Student: The target is a Knr4/Smi1-like domain-containing protein from Planococcaceae, possibly a single domain of it.

Its sequence: MQEIIQLLETNKKGVEESAIRETEQKLNIRFPDQYVQLFKLTNGPEVGEWTLFPIKDPKNMKKTWDDVVRQNEEVLDGEISKNLIAIAEDGTGDYLCLKVEDGKVGDPVYLWLHETDETEELAPTLKDFIFIAQEELEDFDECIW

The starting minibinder: RRRRRRRRRADDDWDNLTDDEYYERYRRRQADAEYGRQPGWYNTPEGRRARARRERLRILYLRRQGLIPPQ

The predicted pose of the binder on its target:
């Protein structure tokens, strides 16, 4: 996960594992290991055009006001399937999601499309998604010298 | 060739935001999302850009999976 942190170039601090576990309890899920590892290093990073929702941090309540629990239980209540947990947005009304089966969350990252209510896999893991999203941001029309 | 990686402006300013400025950025993002949920948004300039980004993400994913050839 350290290679990923260098790619993101974020100044946001991670959260303690206890804050992540509190969020898991409120959502009644277990996050994938890659999600936990990422948020212990940086809370709610920008990844490509996407803003990952932060884990509510008792040490920074106001700058985690838009935490992942609030987004799923207040903002998106009744909007998305209960087998999805929204983890990010890009300001379009579409959301990045993880799929939940029997309280266990899978590794793949999905895009939920609000207009069609369709869900489509964008990456097999969060690390792969970060590489893909950061590559999409890169300017391919460059001067070489 | 040279490739540049850019942090978003939000990350550049994170430690310097006041609590009110953070909340206002959140409110703007939520308003943008609500606007995006309106019928016909995908045919606006913003919506067309978003669809183009989704297609690029799909192509990059398929290439990493070996399901389509490299560009």
């Amino acid at each position: 996960m350290q290679e990923i942190i260098q790619l993101l170039e974020t100044n946001k601090k991670g959260v303690e594992e206890s804050a992540i576990r509190e969020t898991e309890q409120k959502l009644n899920i277990r996050f994938p290991d890659q999600y936990v590892q990422l948020f212990k290093l940086t809370n709610g990073p920008e990844v490509g055009e996407w803003t990952l929702f932060p884990i509510k941090d008792p040490k920074n309540m106001k700058k985690t006001w838009d935490d992942v629990v609030r987004q799923n239980e207040e903002v998106l209540d009744g909007e998305i399937s209960k087998n999805l947990i929204a983890i990010a947005e890009d300001g379009t009304g579409d959301y990045l999601c993880l799929k939940v089966e029997d309280g266990k969350v899978g590794d793949p990252v999905y895009l939920w499309l609000h207009e069609t209510d369709e869900t489509e896999e964008l990456a097999p893991t969060l690390k792969d998604f970060i590489f893909i999203a950061q590559e999409e941001l890169e300017d391919f029309d460059e001067c070489i010298w | 060739r040279r490739r540049r990686r850019r942090r978003r402006r939000a990350d550049d300013d994170w430690d310097n935001l006041t609590d009110d400025e953070y909340y206002e950025r959140y409110r703007r993002r939520q308003a943008d999302a609500e606007y995006g949920r309106q019928p016909g948004w995908y045919n606006t300039p913003e919506g067309r850009r978003a669809r183009a980004r989704r297609e690029r993400l799909r192509i990059l994913y398929l290439r990493r999976q070996g399901l389509i050839p490299p560009q």

Tutor: Every structure and binding effect we discuss is predicted by computation, not measured.

Student: The first step makes Arg29Lys and Trp41Tyr in the binder. What happens?

Tutor: Arg29 lies against target Thr51 and forms a salt bridge with Glu89, while Trp41 rests on Thr92. The pair is predicted to be harmless, so the starting design stays as the reference, our best so far. Lys29 gives up the bridge but hydrogen-bonds to Thr51, and Tyr41 still covers Thr92. Keeping the charge and an aromatic ring may be enough.

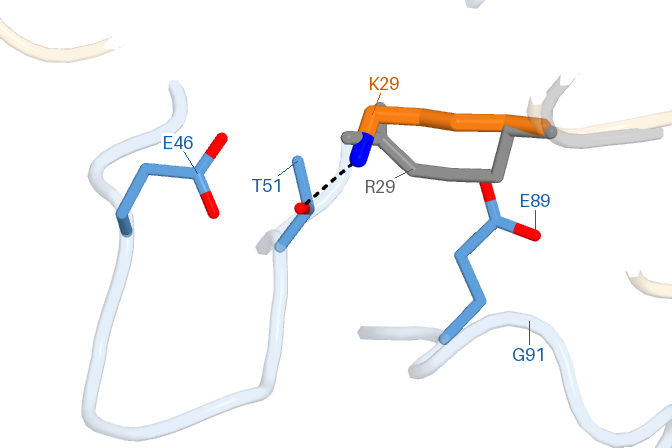
Arg29Lys near target Glu46, Thr51, Glu89 and Gly91, with the old side chain gray, the new one orange and target residues blue. In every panel, a dashed line is a polar contact in that particular model; the text counts only contacts that most of the models share.

Student: What about Asp13Asn, in the first helix?

Tutor: Asp13 has no lasting contact with the target. The mutation is computed to be neutral and is left behind. Asn13 only grazes target Asn11, so probably little depends on it.

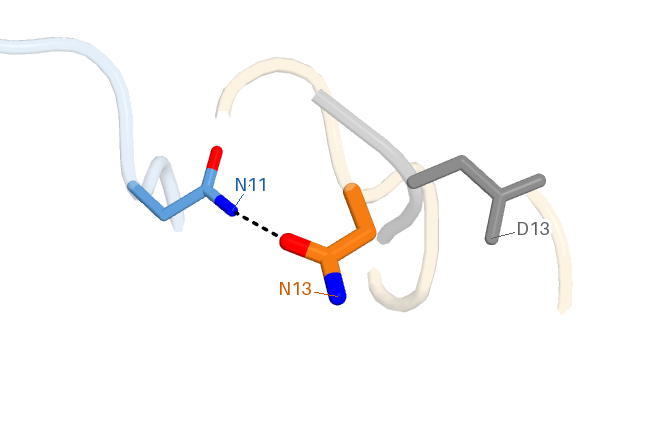
Asp13Asn beside target Asn11.

Student: And its neighbors, Asp11Asn with Asp12Leu?

Tutor: Asp11 bridges to target Lys12 but also presses against Glu46, a like charge. Asp12 has no steady partner. This design outperforms in silico and becomes the reference. Binder Asn11 hydrogen-bonds to the backbones of target Leu8, Asn11 and Glu46, while Leu12 settles against target Thr10 and Asn11. Relieving repulsion and fitting this loop more closely could both contribute; the step doesn't separate the mutations.

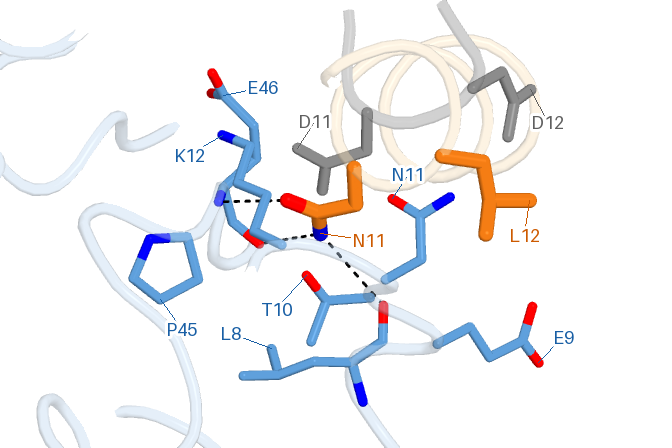
Asp11Asn and Asp12Leu with target Leu8, Thr10, Asn11, Lys12 and Glu46.

Student: Next come Arg3Glu and Arg64Thr, near opposite ends of the binder.

Tutor: Arg3 forms salt bridges with target Glu49 and Glu136 and touches Leu137, Phe140 and Asp141. Arg64 pairs with Asp128 and leans on Ile132. The combination is predicted to be harmful and is dropped. Glu3 finds no stable partner, and Thr64 keeps only Ile132. Losing positive charges that face acidic residues is the likely cost, though either site could be responsible.

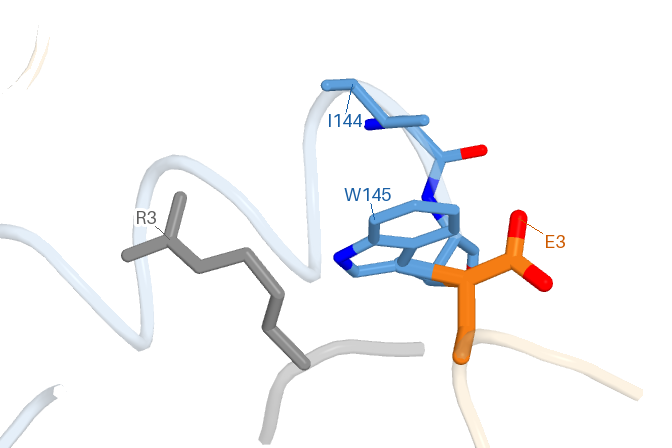
Arg3Glu with target Ile144 and Trp145, the old binder overlaid on the new pose.

Student: How does Arg1His fare?

Tutor: Arg1, at the binder's tip, just brushes target Asp141. The mutation is predicted to be harmless, and the reference stands. His1 makes similarly faint contact with Asp141 and Cys143, suggesting this side chain contributes little.

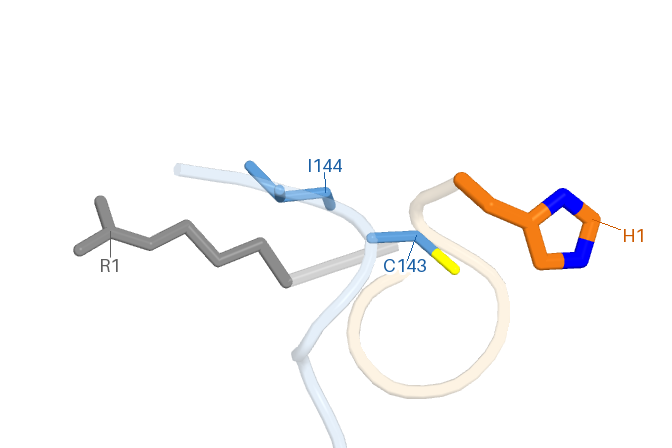
Arg1His with target Cys143 and Ile144, the old binder overlaid on the new pose.

Student: Then Trp14Ile, back in the first helix?

Tutor: Trp14 lies against target Lys12 and Lys63, with a backbone hydrogen bond to the latter. The design performs about equally in silico and isn't adopted. Ile14 touches target Glu46 instead, while binder Asp15 picks up Lys12, which may compensate for the missing ring.

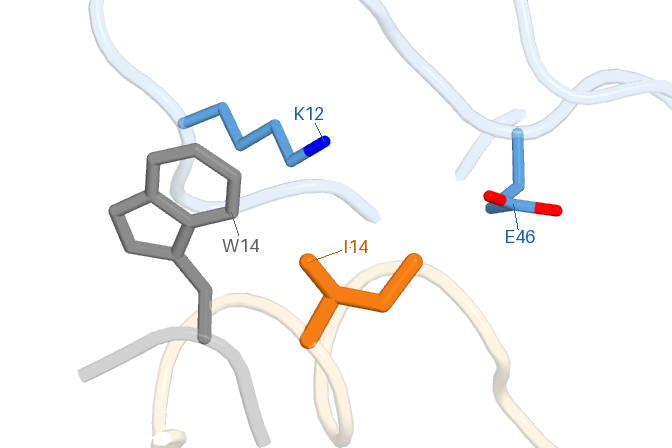
Trp14Ile with target Lys12 and Glu46, the old binder overlaid on the new pose.

Student: What does Ala50Lys do in the third helix?

Tutor: Ala50 hardly reaches target Thr92. The mutation is computed to be neutral, so alanine stays. Lys50 gains a salt bridge to target Glu49 and a hydrogen bond to the Asp90 backbone, but binder Arg6 loses its own bridge to Glu49. The new charge may largely displace an existing one.

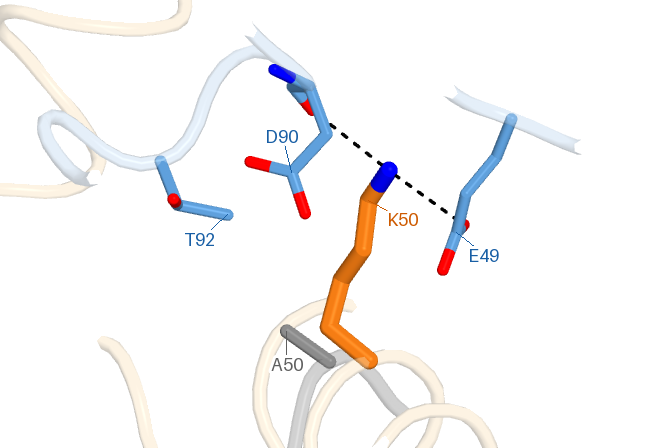
Ala50Lys among target Glu49, Asp90 and Thr92.

Student: Now Gly36Ala together with Tyr61Met.

Tutor: Gly36, in the second helix, skims target Thr92 and His114. Tyr61, in the third, hydrogen-bonds to Glu121 and covers Leu122, Ala123, Pro124 and Ile132. The pair is computed to be favorable, and both enter the reference. Ala36 rests on Thr92, while Met61 fits against Ala123, Pro124, Asp128 and Ile132. Alanine generally steadies a helix, and flexible methionine may suit this largely nonpolar patch, but neither can be credited alone.

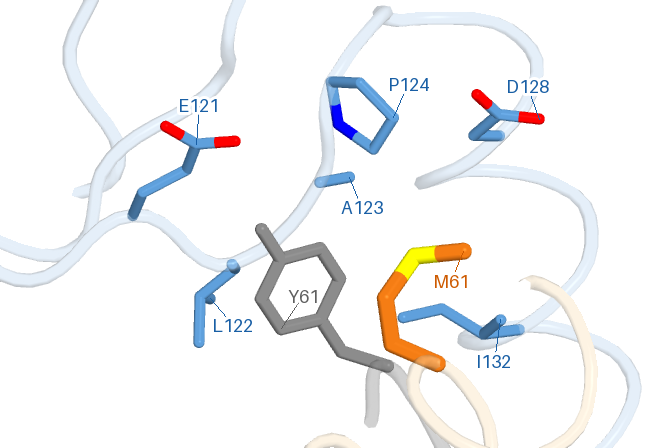
Tyr61Met with target Glu121, Leu122, Ala123, Pro124, Asp128 and Ile132.

Student: What about the charge reversal Asp32Arg?

Tutor: Asp32, in the second helix, has only a glancing contact with target Gly91. The mutation is predicted to be helpful and is carried forward. Arg32 merely grazes Asp90 and Gly91, so its own contacts don't explain the gain. Removing a negative charge near target Glu89 and Asp90 plausibly eases repulsion. Elsewhere, binder Arg49 gains a bridge to target Glu142.

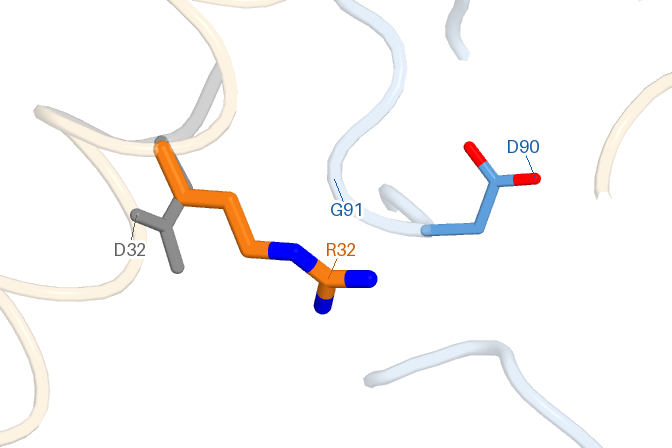
Asp32Arg beside target Asp90 and Gly91.

Student: Suppose Ala10Arg is combined with Asp13Asn.

Tutor: Ala10 sits against target Glu46, and Asp13 still has no regular partner. This design underperforms in silico and is set aside. Arg10 does bridge to Glu46, and Asn13 stays unengaged, but binder Arg3 loses its bonds to target Glu136 and Asp141. Since Asp13Asn was neutral on an earlier reference, suspicion falls on Arg10, whose bulk may unsettle the first helix.

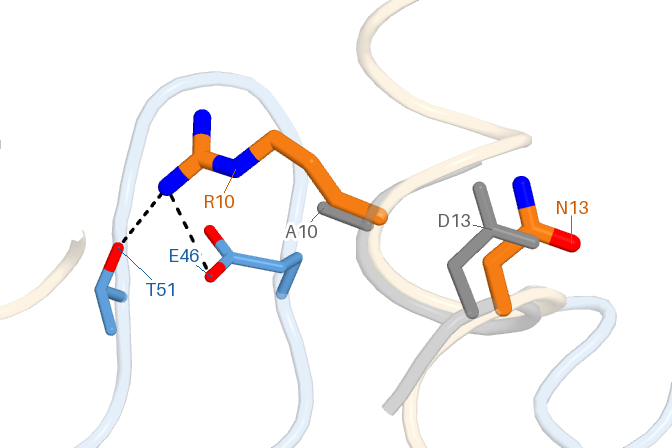
Ala10Arg and Asp13Asn, with target Glu46 and Thr51.

Student: And Tyr23Val with Leu60Asn?

Tutor: Tyr23, in the second helix, lies against target Trp65. Leu60, in the third, covers Ile132, Glu135 and Glu136. Together the mutations are computed to be unfavorable, and neither is kept. Val23 loses Trp65 and only brushes Lys62. Asn60 retains just Ile132, adding a hydrogen bond to its backbone. Both give up nonpolar contact, which likely outweighs that bond.

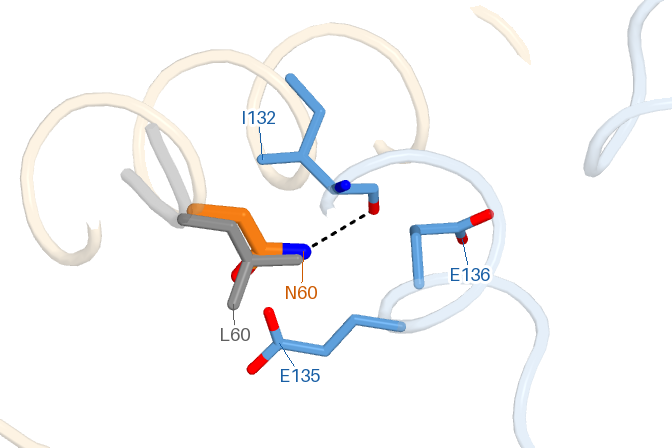
Leu60Asn with target Ile132, Glu135 and Glu136.

Student: Ala10Arg comes up again, this time with Ala33Arg.

Tutor: Ala10 touches target Glu46, and Ala33, in the second helix, rests on Gly91. The pair is predicted to be harmful, leaving the reference unchanged. Arg33 bridges to Glu89 and hydrogen-bonds to Tyr95, but Arg10 makes no bridge here, and binder Arg3 loses contacts with target Glu142. Arg10 is common to this step and the earlier unfavorable pairing, so Arg33 may be blameless.

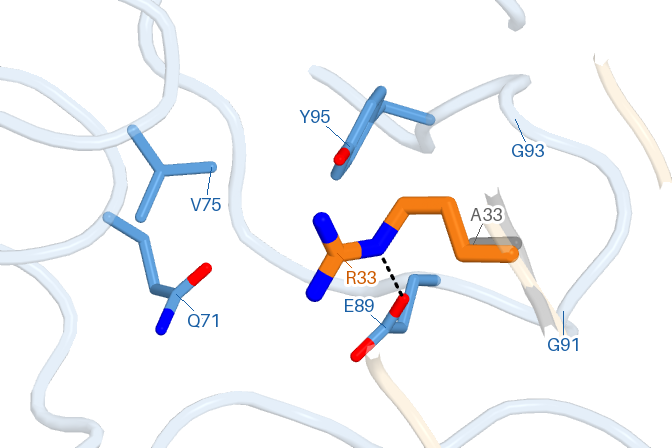
Ala33Arg with target Glu89, Gly91, Gly93 and Tyr95.

Student: What follows from Asp19Asn and Arg56Leu?

Tutor: Asp19, in the second helix, touches target Lys62. Arg56, in the third, bridges to Glu136 and Glu142 and lies against Phe140. The design underperforms in silico and is discarded. Asn19 keeps its contact, whereas Leu56 touches only Glu136 and cannot form salt bridges. That makes position 56 the likelier cause, though it isn't tested alone.

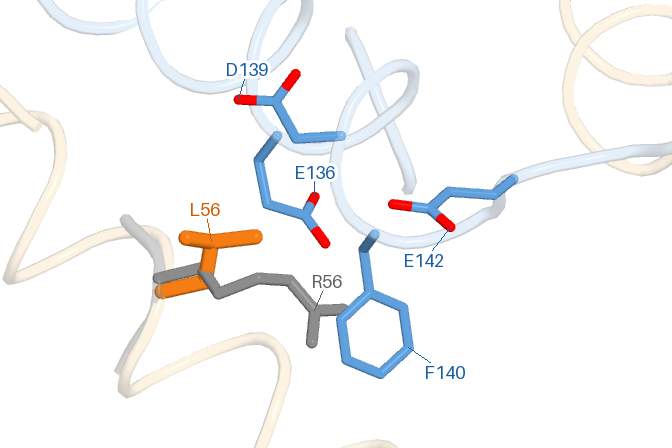
Arg56Leu with target Glu136, Asp139, Phe140 and Glu142.

Student: How about Arg32Asn with Leu57Met?

Tutor: Arg32 lightly touches target Asp90 and Gly91, while Leu57, in the third helix, nestles against Ile132, Ala133 and Glu136. The pair is predicted to be harmless, and the reference holds. Asn32 grazes Gly91; Met57 keeps leucine's contacts and adds Phe129. Unless the effects cancel, position 32 seems to benefit more from losing aspartate than from gaining arginine.

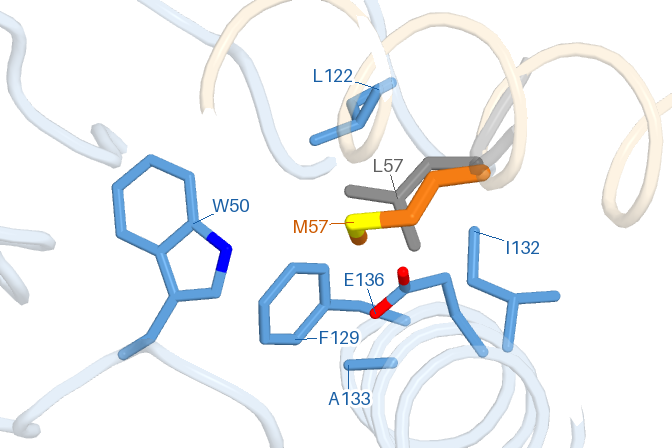
Leu57Met with target Trp50, Leu122, Phe129, Ile132, Ala133 and Glu136.

Student: Then there are Arg1Asn and Ala36Glu.

Tutor: Arg1 now only skims target Glu142, and Ala36 rests on Thr92. This combination is computed to be strongly unfavorable and is dropped. Asn1 hydrogen-bonds to the Leu137 backbone and touches Asp141, while binder Arg3 loses backbone bonds to Asp141 and Glu142. Glu36 keeps Thr92 and bonds through its backbone to His114, but brings negative charge toward the loop bearing Asp90 and Asp94. Repulsion there or disturbance of the binder's tip could be responsible.

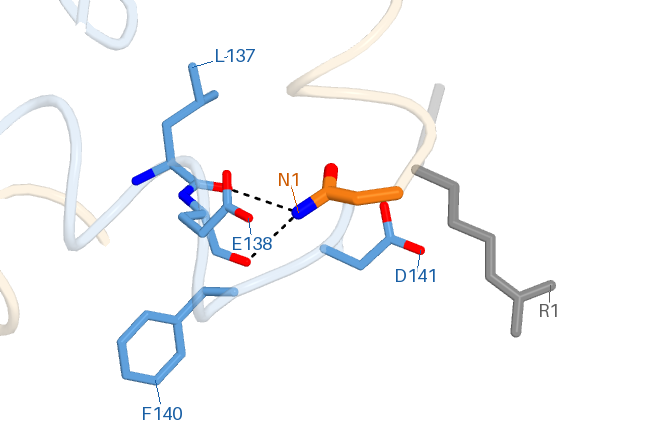
Arg1Asn with target Leu137, Glu138, Phe140 and Asp141.

Student: And Leu17Ile with Tyr23Trp?

Tutor: Leu17, in the loop after the first helix, hydrogen-bonds through its backbone to target Lys63, and Tyr23 meets Trp65. The design underperforms in silico by a wide margin and isn't kept. Ile17 preserves the bond and Trp23 still meets Trp65, so local contacts don't explain the drop. Binder Arg3 loses target Glu49, hinting that the altered shapes may shift the binder more widely.

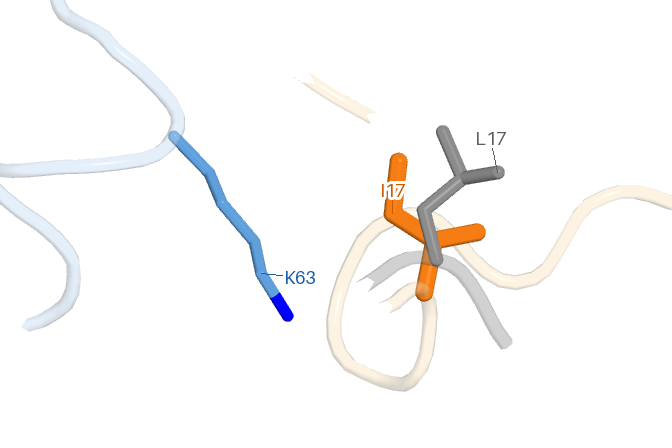
Leu17Ile beside target Lys63.

Student: Which design is best overall?

Tutor: The reference established by Asp32Arg, which also carries Asp11Asn, Asp12Leu, Gly36Ala and Tyr61Met. It far outperforms the start in silico, and its interface is predicted with confidence.

Its sequence: RRRRRRRRRANLDWDNLTDDEYYERYRRRQARAEYARQPGWYNTPEGRRARARRERLRILMLRRQGLIPPQ

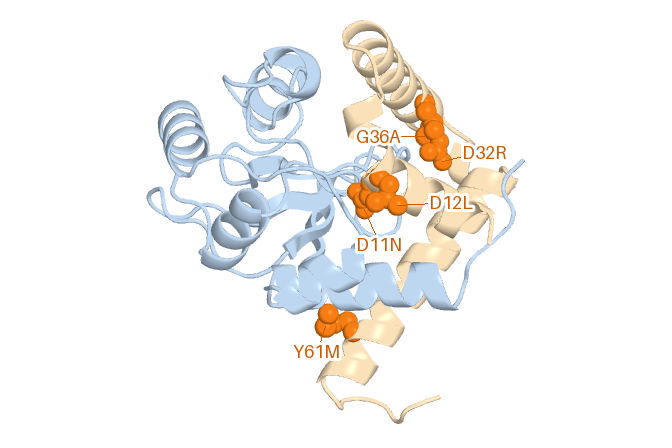
The final complex, with the target pale blue, the binder pale orange and side chains that differ from the start as orange spheres.

Student: So what does this target want from a binder?

Tutor: The predictions favor positive side chains facing its acidic surface. Binder Arg3 and Arg56 engage target Glu136 and Glu142, Arg3 and Arg7 reach Glu49, Arg54 pairs with Asp90 and Asp94, and Arg64 with Asp128.

They also favor nonpolar side chains at binder positions 57, 60 and 61 around target Ile132, with methionine at 61 and leucine or methionine at 57. Binder tyrosines 22, 23 and 26 cover the stretch from target Lys63 to Asp66. The best design sets Asn11 and Leu12 against the loop around target Thr10, and keeps small alanines at 10, 33 and 36.

The predictions argue against aspartate at binder position 32 and, less certainly because the mutations came in pairs, against acids at 3, 11 and 36, arginine at 10, removing the arginines at 56 and 64, or reshaping 17, 23 and 60. An added salt bridge is no guarantee of a predicted gain, especially when established contacts such as those of Arg3 slip away.